Student: The target is a bacterial HPt domain-containing protein.

Target sequence: MSTEKIRVAIDPDLQDLIPGFLENRGKDLGKMREALLAEDLEILRSIGHSLKGVGGGYGFHRISEIGAAIETSAKAGDLDSITPQLDNLADYLERLEVVYE

Starting nanobody sequence: QVQLVESGGGLVQPGGSLRLSCAASGRAFDSPEMNWVRQPPGKGLEWVSGILRKNGITTYADSVEGRFTIIRDNDKKMVYLQMTSLKTEDTAVYYCARTGFGYYGLLYEGQGTQVTVSS

A model of the two together, with the target as the first chain:
Amino acid sequence: MSTEKIRVAIDPDLQDLIPGFLENRGKDLGKMREALLAEDLEILRSIGHSLKGVGGGYGFHRISEIGAAIETSAKAGDLDSITPQLDNLADYLERLEVVYE
Amino acid sequence: QVQLVESGGGLVQPGGSLRLSCAASGRAFDSPEMNWVRQPPGKGLEWVSGILRKNGITTYADSVEGRFTIIRDNDKKMVYLQMTSLKTEDTAVYYCARTGFGYYGLLYEGQGTQVTVSS
């Protein structure tokens, strides 16, 4: 586990939206933990697709990358490849430090 | 090996409350995410709740949202699950689980603690 922060510069016009956006990403992580234990590929695919679409719009490109990988793995039925992506999301959210520039 | 030790389970009537404790030793408490999972009798594991270490974002399975609260106490290196309005379907062995970069997925290291909700 790294203690280094991941600094992301976000448009100040989005500042009021960011706390809710990040809270929703934590909820997505919890839902995917639930779906993974239940082996529910469709929920994993759907949330992966959503993460792929929303991350870039706010400037969190790593979230979009993780979402795309989850969606692709879920379409292929590959639960094993999804497990590390959930851990990557948790690590990103823990280390993330938003700055407004 | 890193250890997570669960306690606080017991027999309780429907509508009752319990608080489960998870004591983390070694580097387990530094994991980015701590979780509770449970295994109902004769069934597979169900995810219950999670909490992120740094920002404290909490998440819950739909079946427990509004009734259970996950709590992280950094001073005592403890994670708790405060359970209220307990139902018979909450009967399960409850496990504390963590994540870490040296391991993918949720790690279940303890024996768990039994919660039995019965009249």

Tutor: None of these binders has been made or tested, so all structures and binding effects are predictions.

Student: What does G105S do in the binder?

Tutor: G105 makes a backbone hydrogen bond to target D87. With serine, predicted affinity decreases sharply, and the binder has no reliable placement. Perhaps the backbone lies too close to the target to leave room for a side chain.

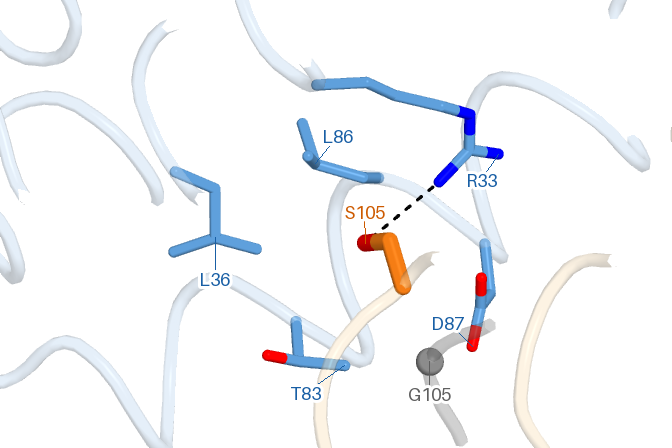
G105S near target R33, T83 and D87, with the old side chain gray, the new one orange and target residues blue. Each close-up shows one of several predicted models, with close polar atoms joined by dashes; a bond that most other predictions lack is treated as absent in the text.

Student: And T59D?

Tutor: Binder T59 rests against K27 and G30 on a target helix. The mutant ranks far worse than the starting design, and its binding geometry is uncertain. Aspartate might seem a good partner for lysine, but a snug spot against a helix probably suits a small neutral residue better than a charge that needs water around it.

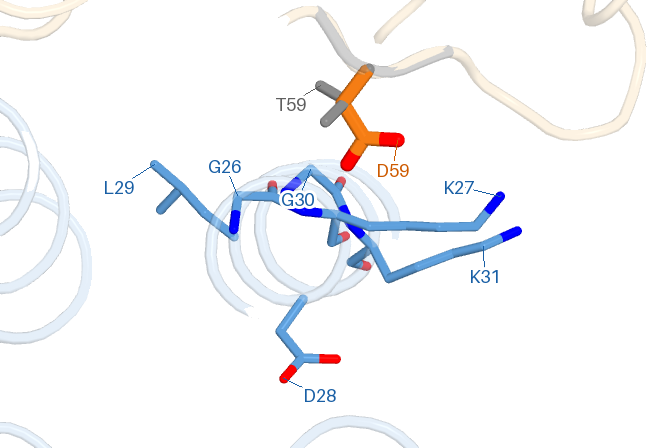
T59D laid onto the earlier pose, near target K27, G30 and K31.

Student: What about T99Y?

Tutor: Binder T99 only grazes target R33 and D87. The mutant is expected to be a much weaker binder than the start, and no dependable pose emerges. Light contact need not mean spare room, and the ring may simply be too large.

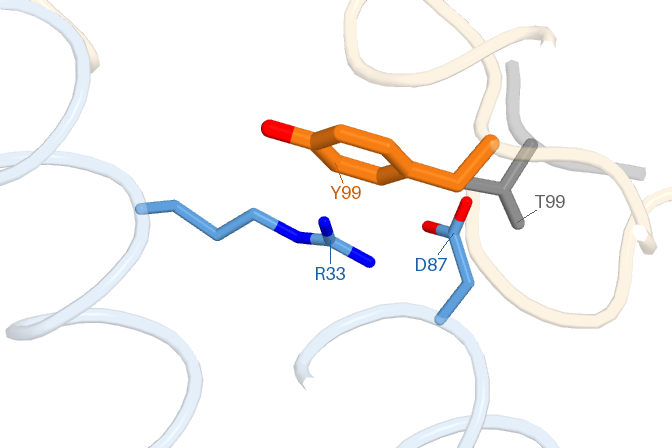
T99Y with target R33 and D87.

Student: How does N55G fare?

Tutor: Binder N55 makes marginal contact with target L93. This mutant scores above the start and becomes the running best. Glycine has no lasting contact of its own, but binder T58 and Y60 gain backbone hydrogen bonds to target K27 and K31, and binder T59 bonds to the backbone of target G26. Glycine's flexibility may let the neighbouring stretch settle against the helix.

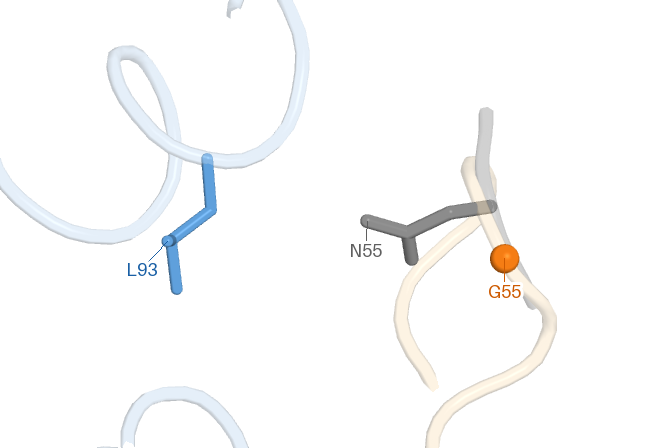
N55G beside target L93.

Student: With N55G carried forward, what does L106W do?

Tutor: Binder L106 lies against target R33. The predicted effect is strongly negative, leaving no trustworthy pose. Leucine can cover the hydrocarbon part of an arginine, whereas tryptophan is probably too bulky for this space.

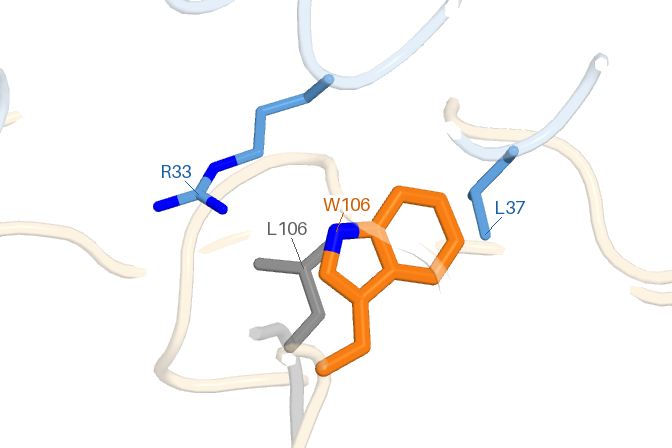
L106W laid onto the earlier pose, near target R33 and L37.

Student: What happens with P32Y?

Tutor: Binder P32 sits against target E94. The mutant ranks worse than the running best. Tyrosine finds no stable partner and the binder shifts. Binder E33 leaves target L29 and comes close to target D87, another negative charge. Both that repulsion and the loss of proline's compact fit could contribute.

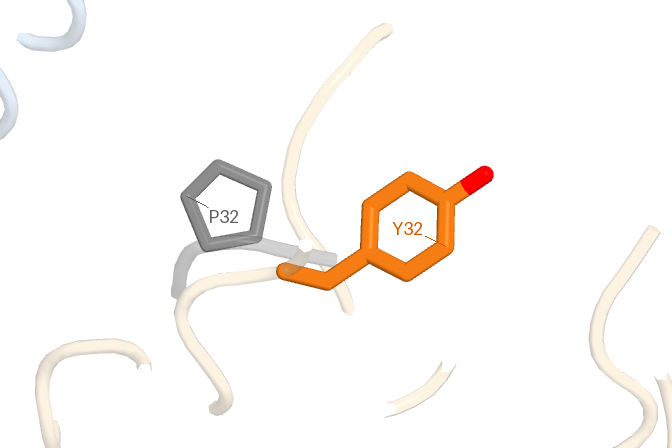
P32Y, with the old binder laid onto the new pose.

Student: And K54G?

Tutor: Binder K54 leans on target E94, makes a backbone hydrogen bond to it and bonds to the backbone of target L96, though it also lies near the positive target K5. Predicted affinity decreases. Glycine keeps only the backbone bond to E94, and binder P32 and I57 lose packing too. The lysine's contacts seem to outweigh any repulsion.

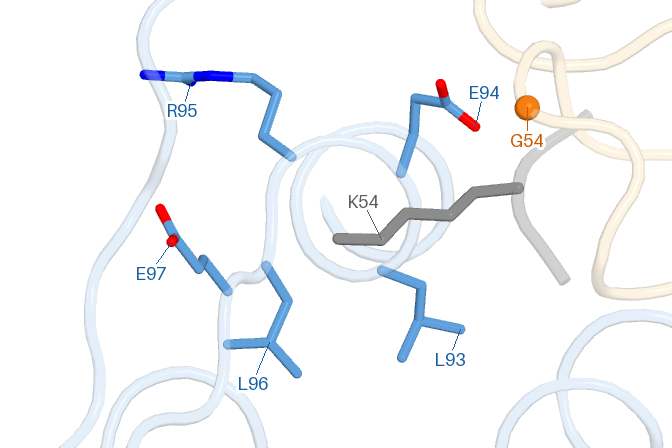
K54G with target E94, R95 and L96.

Student: What does Y104R change?

Tutor: Binder Y104 rests on target P84. The mutant ranks better, making N55G/Y104R the running best. Arginine reaches a different patch, lying along target L36, L37 and L79 and forming salt bridges with target E39 and D80. Binder Y103 and L106 also gain contact with target L37, although binder G105 loses its bond to target D87. A long chain with a positive tip plausibly suits leucines bordered by acids.

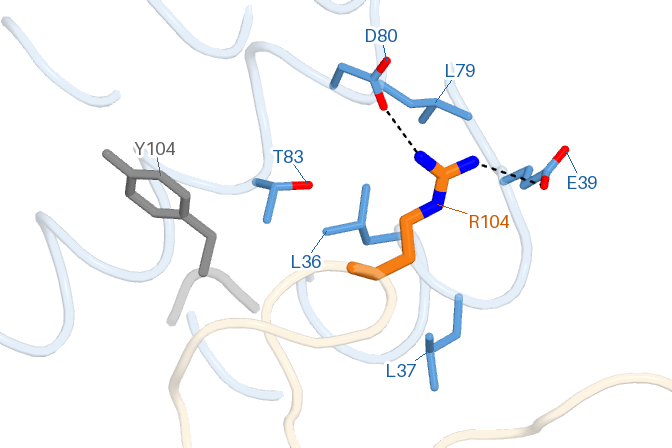
Y104R near target L36, L37, E39, L79 and D80, with the old binder laid onto the new pose.

Student: From there, what about R104H?

Tutor: It replaces the arginine that spans those leucines and acids, and it scores far below the running best. Histidine still touches the leucines and hydrogen-bonds to target E39, but the salt bridges vanish, and binder P32, E33 and K54 lose contacts. A shorter, mostly neutral ring probably holds this arrangement poorly.

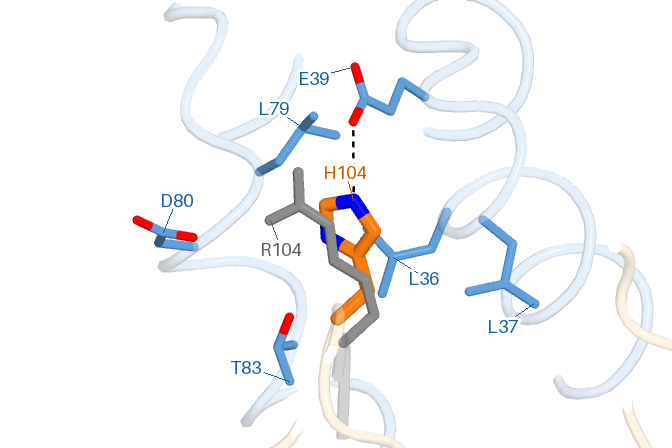
R104H with target L36, L37, E39, L79 and D80.

Student: And R104K?

Tutor: The same arginine contacts are at stake, and predicted affinity is about unchanged, so R104 stays. Lysine lies against target L36 and L37 and keeps the salt bridge to E39, without the one to D80. A flexible positive side chain appears sufficient for this patch.

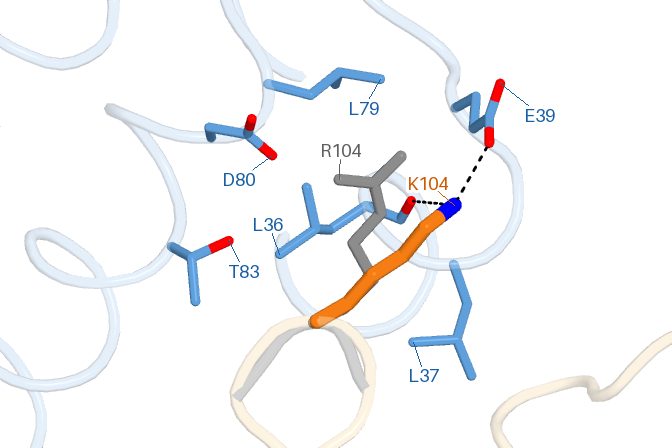
R104K with target L36, L37, E39 and D80.

Student: How about L52V?

Tutor: Binder L52 just brushes target G26, L29 and L93. The mutant ranks far worse. Valine makes no persistent contact, binder T58 loses its backbone bond to target K27, and binder I57 leaves target E23 and meets L93. The leucine may support its neighbours in a way that shorter, beta-branched valine cannot.

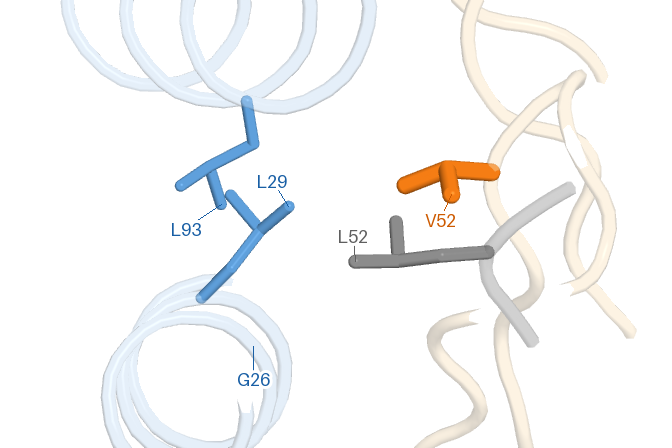
L52V with target G26, L29 and L93.

Student: What does R104T do?

Tutor: Again the starting point is arginine, on the target's leucines and paired with E39 and D80. Predicted affinity increases, and the running best now carries G55 and T104. Threonine gives up that patch for a backbone hydrogen bond to target D87. Binder T99 gains a hydrogen bond to target R33, while binder P32 and V37 meet target A90 and L37, respectively. The benefit probably comes from better seating across the interface.

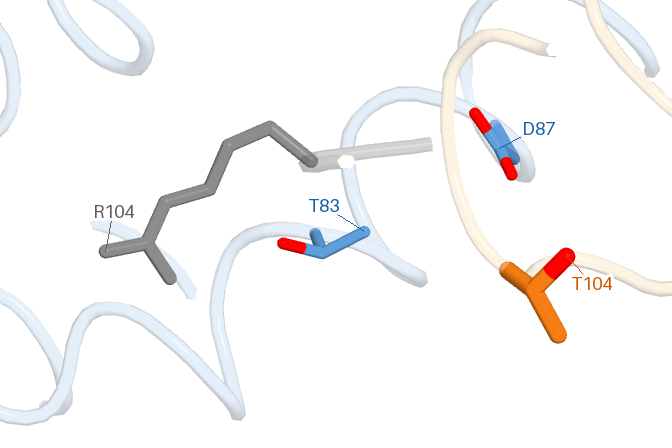
R104T near target T83 and D87, with the old binder laid onto the new pose.

Student: On that background, what about G105Y?

Tutor: Binder G105 once more has its backbone bond to target D87. The mutant is expected to be a far weaker binder, and it cannot be placed with confidence. Together with serine, this suggests that the position needs glycine's small size or backbone freedom.

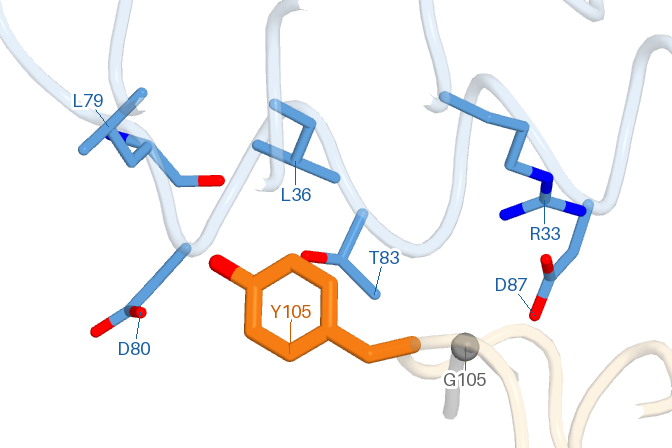
G105Y laid onto the earlier pose, near target R33, T83 and D87.

Student: And T59H?

Tutor: Binder T59 now nestles against target K27, G30 and K31. The mutant scores far below the running best, with no credible pose. Target G30 has no side chain, which lets the binder come close, so a ring may crowd the site. Neither histidine nor aspartate seems to reproduce threonine's fit.

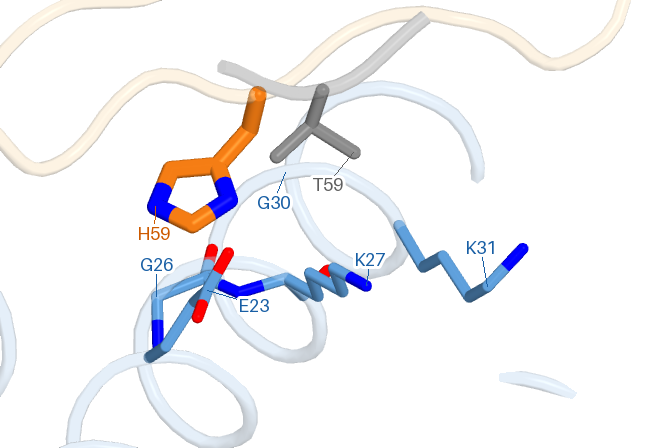
T59H with target K27, G30 and K31.

Student: What is the effect of T104E?

Tutor: Binder T104 has a backbone hydrogen bond to target D87. The predicted effect is roughly neutral, and threonine stays. Glutamate keeps that bond, which suggests that its charge matters little in this pose.

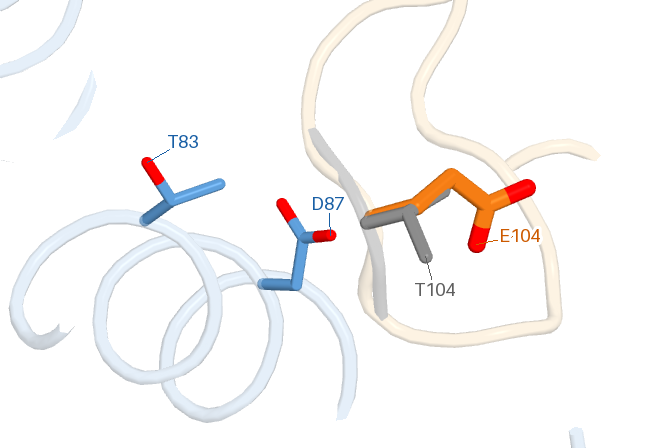
T104E with target T83 and D87.

Student: And T104Q?

Tutor: Starting from that same bond to target D87, the mutant ranks about level with the running best and is not kept. Glutamine preserves the bond too, as one might expect of a contact made through the backbone.

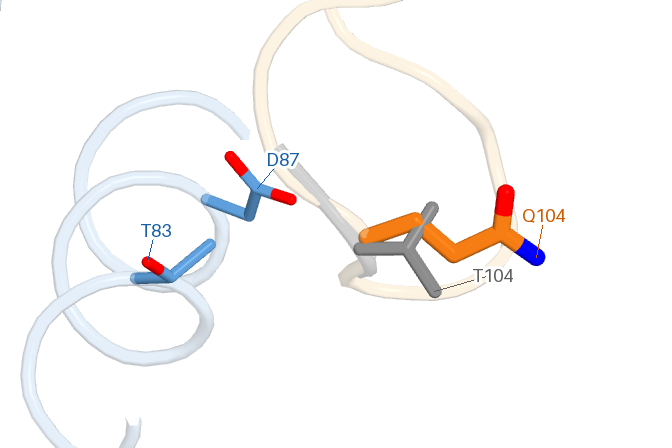
T104Q with target T83 and D87.

Student: How does L106E fare?

Tutor: Binder L106 still lies against target R33. Predicted affinity decreases. Glutamate forms no salt bridge with that arginine, or any other steady contact, and binder T99 loses its bond to it. Target R33 already pairs with binder E33, so nonpolar packing may serve it better than another acid.

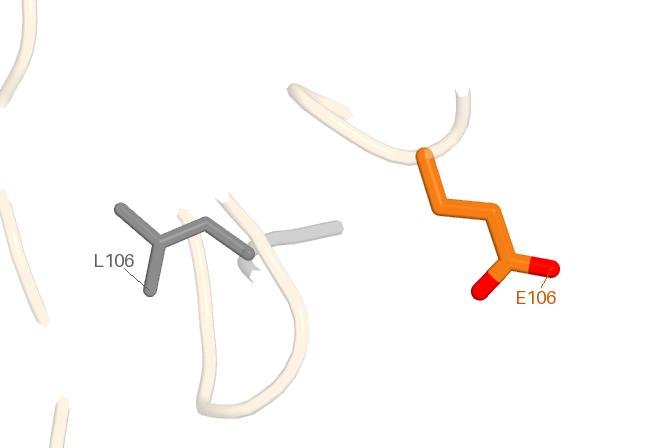
L106E, with the old binder laid onto the new pose.

Student: What about F101G?

Tutor: Binder F101 touches target M1. The mutant ranks far worse. Glycine loses that contact, binder Y103 moves from target D87 toward L37 and E39, and binder T99 lets go of target R33 and D87. The phenylalanine probably helps organize its loop, which glycine would loosen.

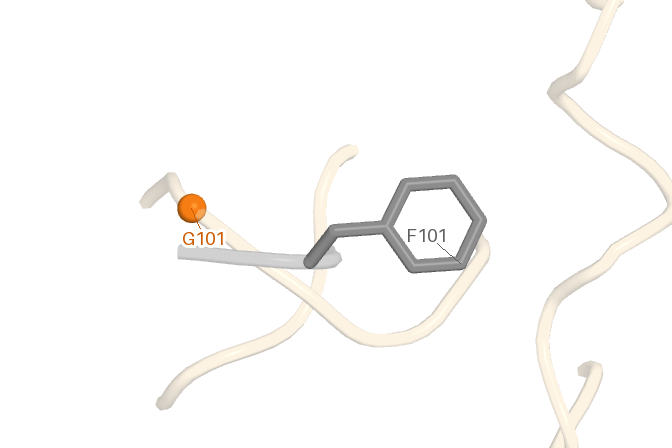
F101G, with the old binder laid onto the new pose.

Student: And K54R?

Tutor: Binder K54 rests on target E94 and bonds to the backbone of target L96. The predicted effect is negative. Arginine stays against E94 and makes a backbone bond to it, but the L96 bond disappears, and binder P32 and V37 lose packing. Since the charge is preserved, lysine's reach and shape seem to be what count.

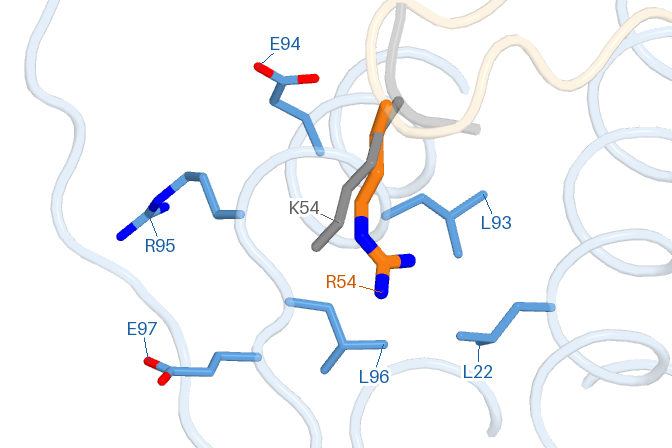
K54R with target E94, R95 and L96.

Student: Which design is best overall?

Tutor: It is N55G/Y104T, which ranks far better than the start and has a confidently predicted interface.

Final sequence: QVQLVESGGGLVQPGGSLRLSCAASGRAFDSPEMNWVRQPPGKGLEWVSGILRKGGITTYADSVEGRFTIIRDNDKKMVYLQMTSLKTEDTAVYYCARTGFGYTGLLYEGQGTQVTVSS

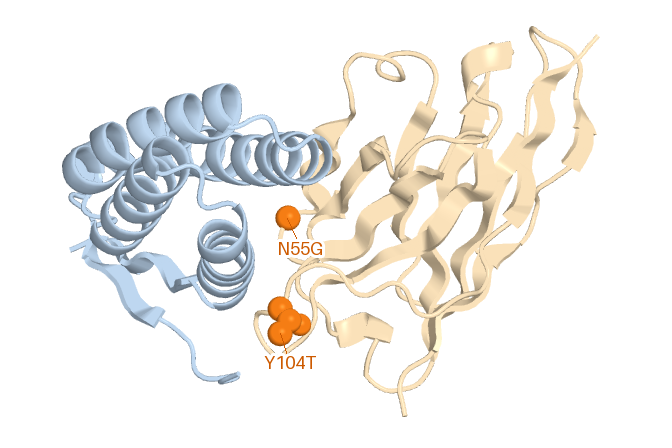
The final complex, with the target pale blue, the binder pale orange and the side chains changed by N55G/Y104T as orange spheres.

Student: So what does this target want from a binder?

Tutor: The predictions favor a close fit along its helices. On the target stretch from E23 to L37, binder W47, I57, V37, L45 and L106 supply nonpolar packing, with a small neutral threonine at 59 flanked by backbone bonds from T58 and Y60. The binder's acidic E33 and D62 pair with target R33 and K31, and compact binder T99 sits between target R33 and D87.

Around target E94, they favor binder P32 for packing, R53 for a salt bridge and lysine at 54. Target D87 takes packing from binder Y103 and backbone bonds from positions 104 and 105. Threonine, glutamate and glutamine do about equally well at 104, while 105 favors glycine. Binder G55, L52 and F101 appear to help by shaping their loops.

The predictions argue against rings at binder positions 32, 59, 99 and 106, histidine at 104, acids at 59 or 106, and trimming L52, K54 or F101. A nearby opposite charge is no guarantee of a gain, so judge each mutation by what it does to the whole interface.